A nanobody against the Htaa protein

The target is the Htaa protein of Actinomycetes, possibly a single domain of it: MSAVGDWTLHYSWGNANNFGQAPLSLKSNGTFTGSLAGKWRQQDGTLLLSFDTGPAKYGGTVDASVASGAMSTFGGLAGTWYMLKQGVVGATAATPEMAGSVDAAGNKA

The starting nanobody is: QVQLVESGGGLVQPGGSLRLSCAASGFTFSKYDMYWVRQAPGKGPEWLSHMNSDGSEKKYTDSVKGRFTISRDNAKNTLYLQMNSLKPDDTAVYYCVAFLYPPAAKMYWGQGTQVTVSS

The site combines aromatic residues on the target's strands (Tyr11, Trp13, Phe51 and Tyr58) with loops carrying Leu36, Thr53 to Ala56, Gly75 and Leu77. The nanobody's CDR3 loop makes most of the contacts. All structures and binding effects here are computed, not measured.

Numbering runs sequentially along each chain, not by an antibody scheme. Substituted residues belong to the binder, and those they touch to the target. Each design is built on the best so far, the parent, and compared with it.

We begin with Y35E and P103T. Tyr35 rests against Leu77, while Pro103 sits among Tyr11, Leu36 and Phe51, its backbone hydrogen-bonded to Tyr58. The model says the pair weakens the interface. No reliable pose emerges, but both substitutions plausibly put polar groups against hydrophobic surface.

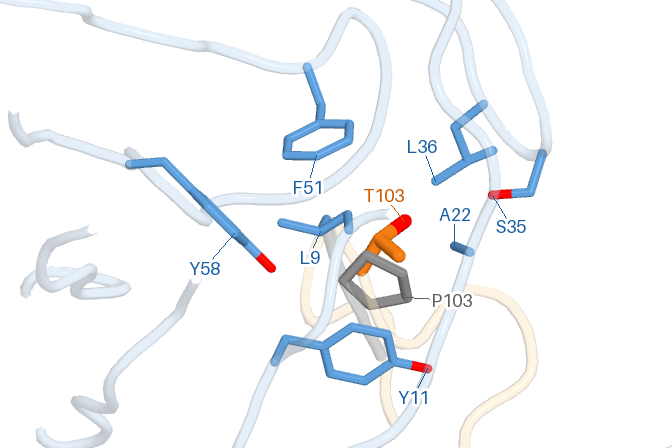
P103T near Tyr11, Leu36, Phe51 and Tyr58, with the old side chain gray, the new one orange and target residues blue. Only one of the repeated predictions is pictured each time, with dashes for its possible hydrogen bonds; only those that persist from model to model count as bonds in the text.

Next come Y101T and P102D. Tyr101 touches Leu36, and Pro102 lies against Tyr11 with a backbone hydrogen bond to Trp13. Predicted engagement is comparable, so the parent stays. Thr101 only grazes Tyr11 and Trp13, but Asp102 keeps the hydrogen bond and takes over Leu36, perhaps compensating for the missing ring.

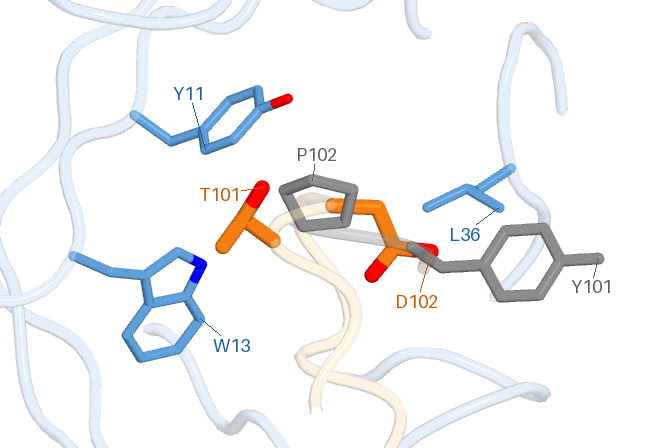
Y101T and P102D beside target Tyr11, Trp13 and Leu36.

P103Y and A105V change the proline among the aromatics and an alanine touching Trp13 and Pro55. The complex is expected to be less stable. Its geometry is uncertain, though both larger side chains may simply lack room.

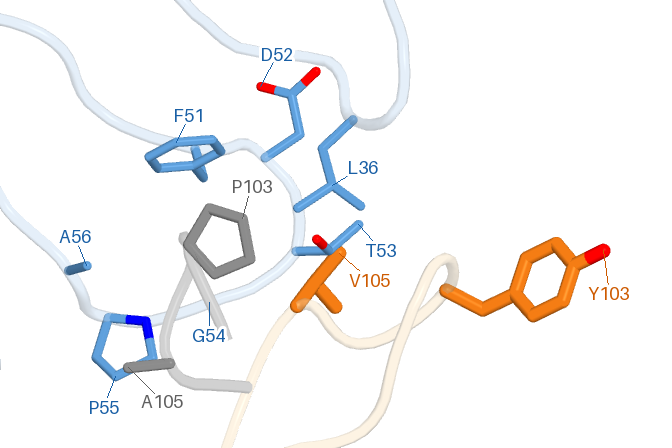
P103Y and A105V laid onto the parent's pose, near target Leu36, Phe51 and Pro55.

F99L and A104R replace a phenylalanine bridging Trp13 and Leu77 and an alanine that touches Phe51 and pairs its backbone with Ala56. Predicted recognition is poorer, with no dependable pose. Leucine may cover less surface than the ring, and arginine may crowd the backbone pairing.

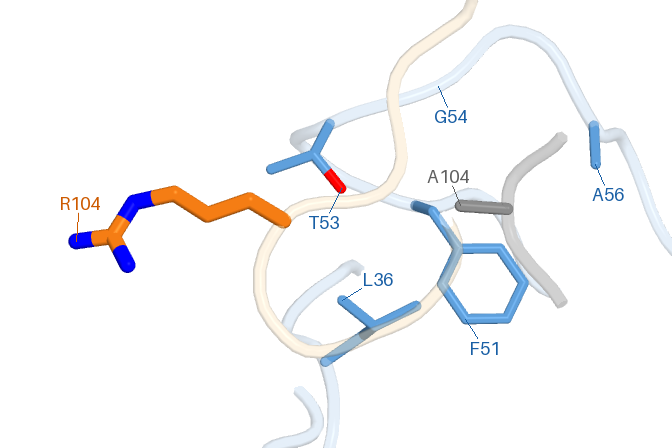
A104R laid onto the parent's pose, near target Phe51, Gly54 and Ala56.

Y101F and P102Y revisit the residues touching Leu36 and Tyr11, respectively. The model predicts a weaker interface and cannot place the binder confidently. Exchanging proline for bulky tyrosine is the more drastic change, but the two effects cannot be separated.

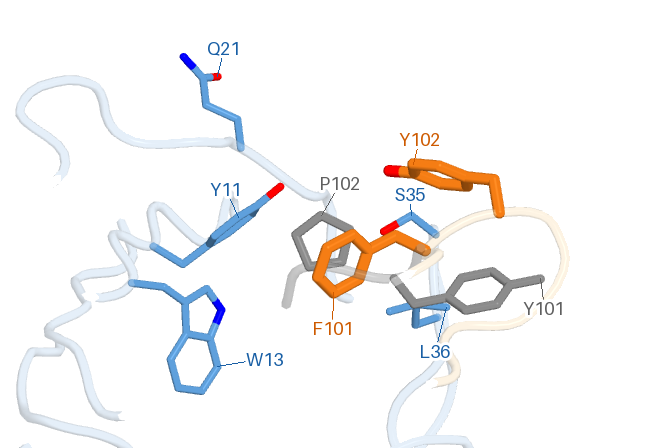
Y101F and P102Y laid onto the parent's pose, near target Tyr11, Trp13 and Leu36.

Y101E and P103R put charges on two positions that share Leu36, the second also touching Tyr11 and Phe51. Computed engagement is reduced. The pose is unresolved, though burying charge against these side chains would probably be costly.

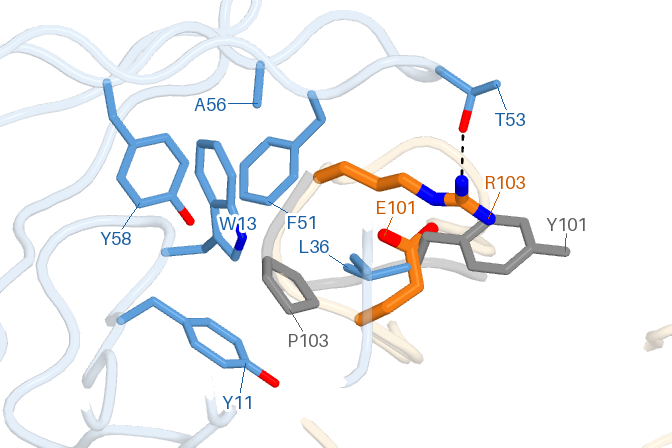
Y101E and P103R with target Tyr11, Trp13, Leu36 and Phe51.

Y101P and P102D move the proline one place earlier, replacing the tyrosine on Leu36 and leaving aspartate where proline met Tyr11. The complex is predicted to be more stable, and this becomes the parent. Pro101 brushes Tyr11, while Asp102 touches Leu36 and keeps the backbone bond to Trp13. Binder Pro103 gains Leu9 and binder Trp47 packs against Gly75, although contacts with target Thr53 and Pro55 lapse. The earlier Thr101 design also carried Asp102, so proline makes the difference between them, perhaps by stiffening the loop.

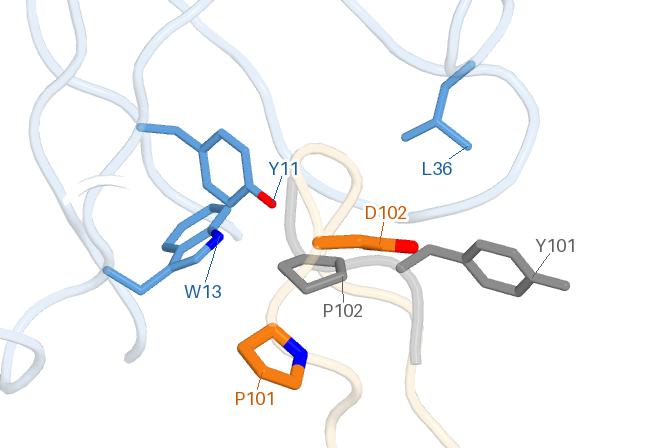
Y101P and P102D beside target Tyr11, Trp13 and Leu36.

A105G and M107I alter the alanine on Trp13 and a methionine lying across Thr73 and Leu77. Predicted recognition is better, and both are carried forward. Gly105 lightly touches Trp13, Pro55, Ala56 and Thr73. Ile107 holds Leu77, now joined by binder Tyr35 and Trp47, though Trp47 gives up its packing and hydrogen bond with Gly75. Binder Lys106 regains Thr53. Glycine may let the loop settle while isoleucine completes a hydrophobic cluster.

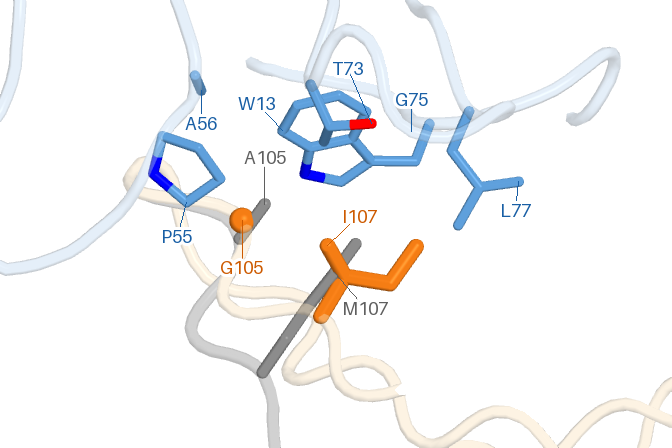
A105G and M107I with target Trp13, Pro55, Thr73 and Leu77.

G105A and I107E restore the methyl group beside Trp13 and put a carboxylate in place of the isoleucine on Leu77. The model says this greatly weakens the interface. Ala105 meets Trp13 again, but Glu107 only skims Pro55, and binder Trp47 also loses Leu77. Disruption of that hydrophobic cluster is a likely contributor.

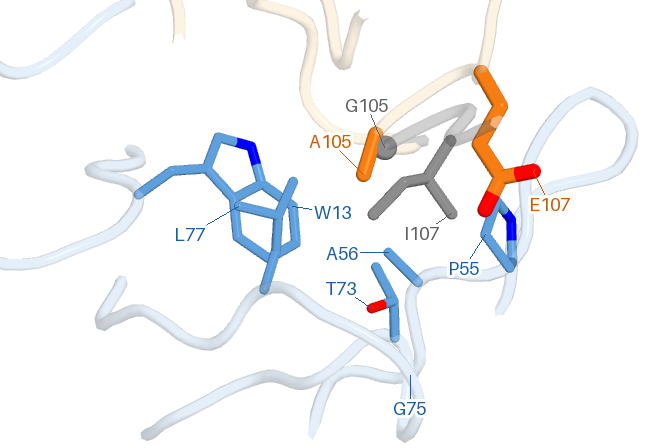
G105A and I107E with target Trp13, Pro55, Thr73 and Leu77.

A104Q and G105Y enlarge the alanine against Phe51 and the glycine near Trp13. Predicted engagement falls sharply, with no trustworthy pose. This stretch runs close enough to bond with the target's backbone, so it probably has little space for bulk.

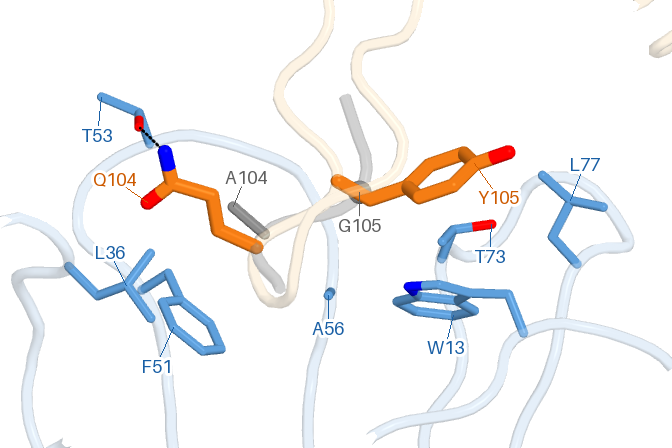
A104Q and G105Y near target Trp13, Phe51 and Ala56.

F99Y and P103S add a hydroxyl to the ring on Trp13 and Leu77 and replace the proline now touching Leu9, Tyr11, Leu36 and Phe51. The complex is expected to be far less stable. The binder's placement is uncertain, but both hydroxyls may be poorly satisfied in such nonpolar surroundings.

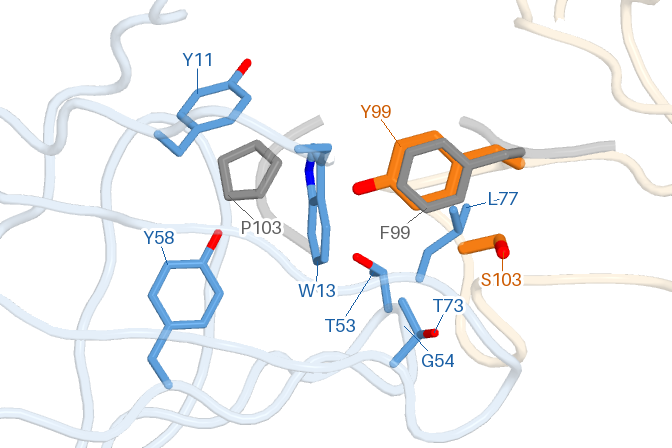
F99Y and P103S laid onto the parent's pose, near target Tyr11, Trp13, Tyr58 and Leu77.

P101R and G105L put long side chains at two positions that lightly touch Trp13. The model predicts a much weaker interface, with no settled pose. Lost rigidity at 101 and crowding at 105 are both plausible causes.

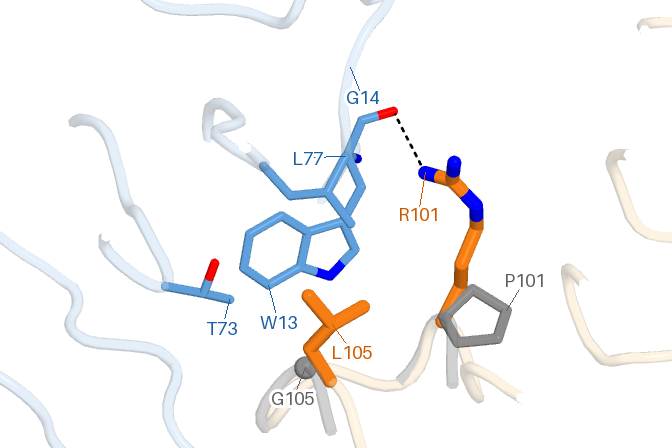
P101R and G105L near target Trp13, Gly14, Thr73 and Leu77.

K59R and P101L change two glancing contacts, Lys59 with Ala16 and Pro101 with Tyr11 and Trp13. Modelled recognition is much poorer. Arg59 finds no steady partner, Leu101 hardly reaches Tyr11, and the pose shifts: binder Leu100 moves onto Trp13 and Leu77, while binder Tyr35 and Trp47 leave Leu77. This fits a role for Pro101 in shaping the loop, though the arginine may contribute.

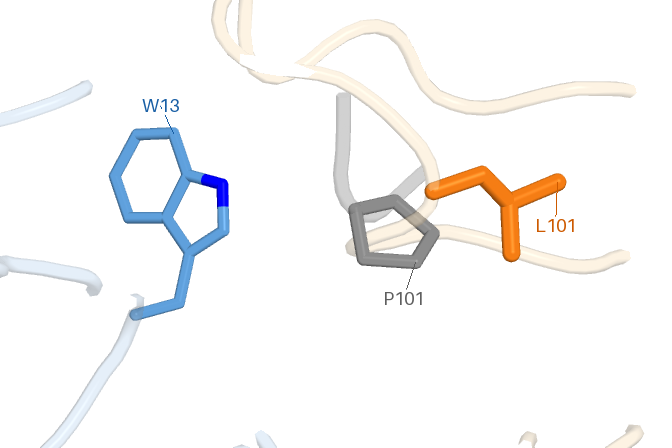
P101L beside target Trp13.

P103R and K106R put arginines in place of the proline in the aromatic pocket and the lysine on Thr53. Computed engagement is greatly reduced, and no clear pose forms. Lysine to arginine is conservative, so suspicion falls on position 103, without proof.

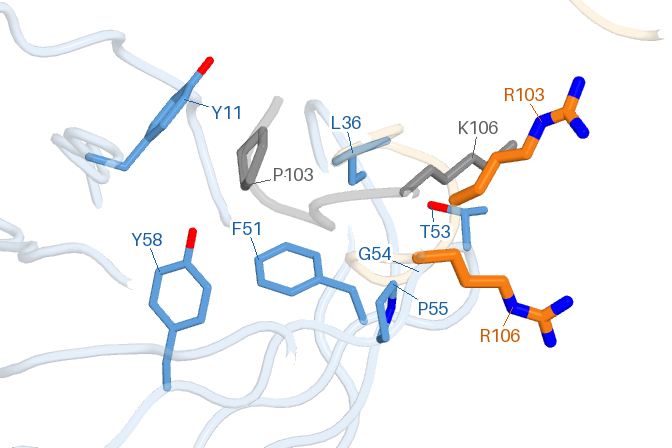
P103R and K106R laid onto the parent's pose, near target Tyr11, Phe51, Thr53 and Tyr58.

P103A and I107V trim that same proline and the isoleucine on Leu77. The complex is predicted to be far less stable. Ala103 keeps Tyr11, Phe51 and the bond to Tyr58 but loses Leu9 and Leu36, while Val107 makes no lasting contact. Being hydrophobic is apparently insufficient when the side chains are too short to fill the space.

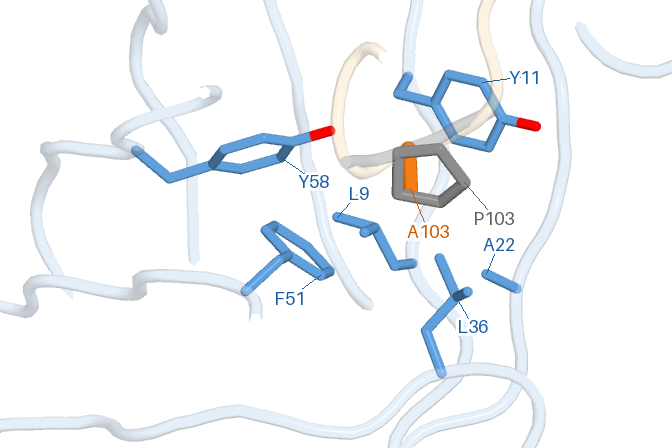
P103A among target Leu9, Tyr11, Leu36, Phe51 and Tyr58.

K31S and E57S remove charges from CDR1 and CDR2, at positions with no steady target contact. Predicted recognition is better, and this becomes the parent. Neither serine engages the target, and although binder Ile107 gains Gly75, the contacts do not really explain the improvement.

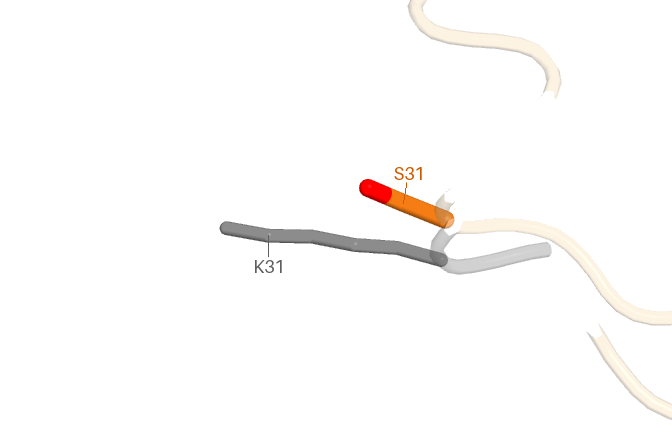
K31S, with no target residue close enough to draw.

K58S and K106P replace a CDR2 lysine that has no regular partner and the lysine on Thr53. The model says the interface is much weaker and offers no reliable pose. Proline may force an unsuitable backbone shape here, though the serine's effect is unknown.

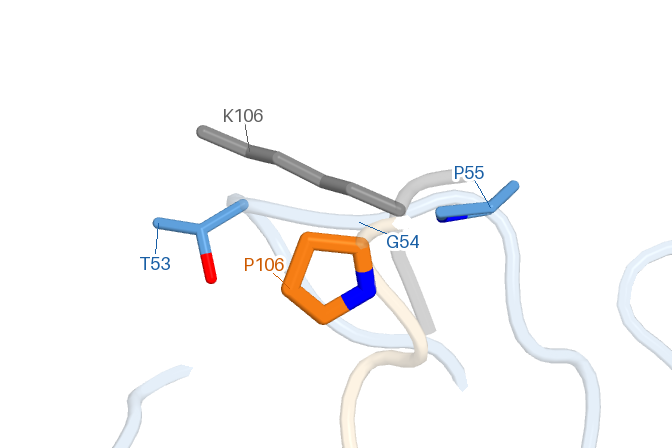
K106P beside target Thr53, Gly54 and Pro55.

G105E and I107N put polar side chains in place of the glycine near Trp13 and the isoleucine on Gly75 and Leu77. Predicted engagement drops steeply, and the geometry is unresolved. Glutamate probably lacks room, and asparagine would be a poor partner for leucine.

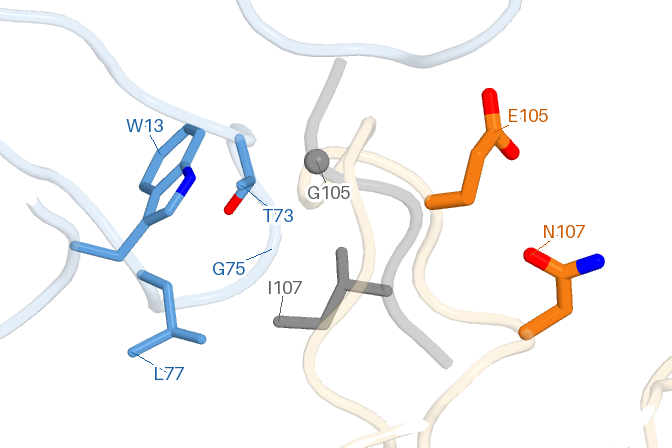
G105E and I107N laid onto the parent's pose, near target Trp13, Thr73, Gly75 and Leu77.

The best design carries K31S, E57S, Y101P, P102D, A105G and M107I. It is predicted to be far better than the start, with moderate confidence in the modelled interface: QVQLVESGGGLVQPGGSLRLSCAASGFTFSSYDMYWVRQAPGKGPEWLSHMNSDGSSKKYTDSVKGRFTISRDNAKNTLYLQMNSLKPDDTAVYYCVAFLPDPAGKIYWGQGTQVTVSS

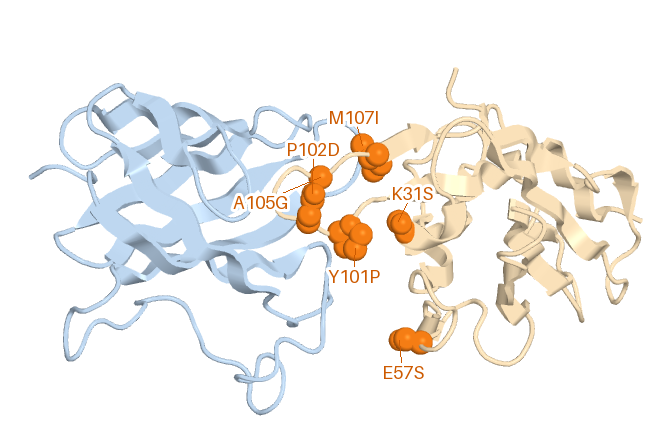
The final complex, with the target pale blue, the binder pale orange and side chains that differ from the start as orange spheres.

The predictions favor a compact CDR3 whose backbone at 102, 103 and 104 hydrogen-bonds to target Trp13, Tyr58 and Ala56. They favor proline at 103 to fill the hydrophobic pocket, proline at 101 alongside Asp102, small residues at 104 and 105, and Lys106 against target Thr53. Target Leu77 is best surrounded by nonpolar surface from binder Tyr35, Trp47, Phe99 and Ile107, with Phe99 also covering target Trp13 and binder Trp109 bonding to the backbone of target Gly75. Because substitutions came in pairs, most single-position preferences are inferences, but the predictions argue against replacing Pro103, adding bulk at 104 or 105, and putting shorter or more polar side chains around Leu77.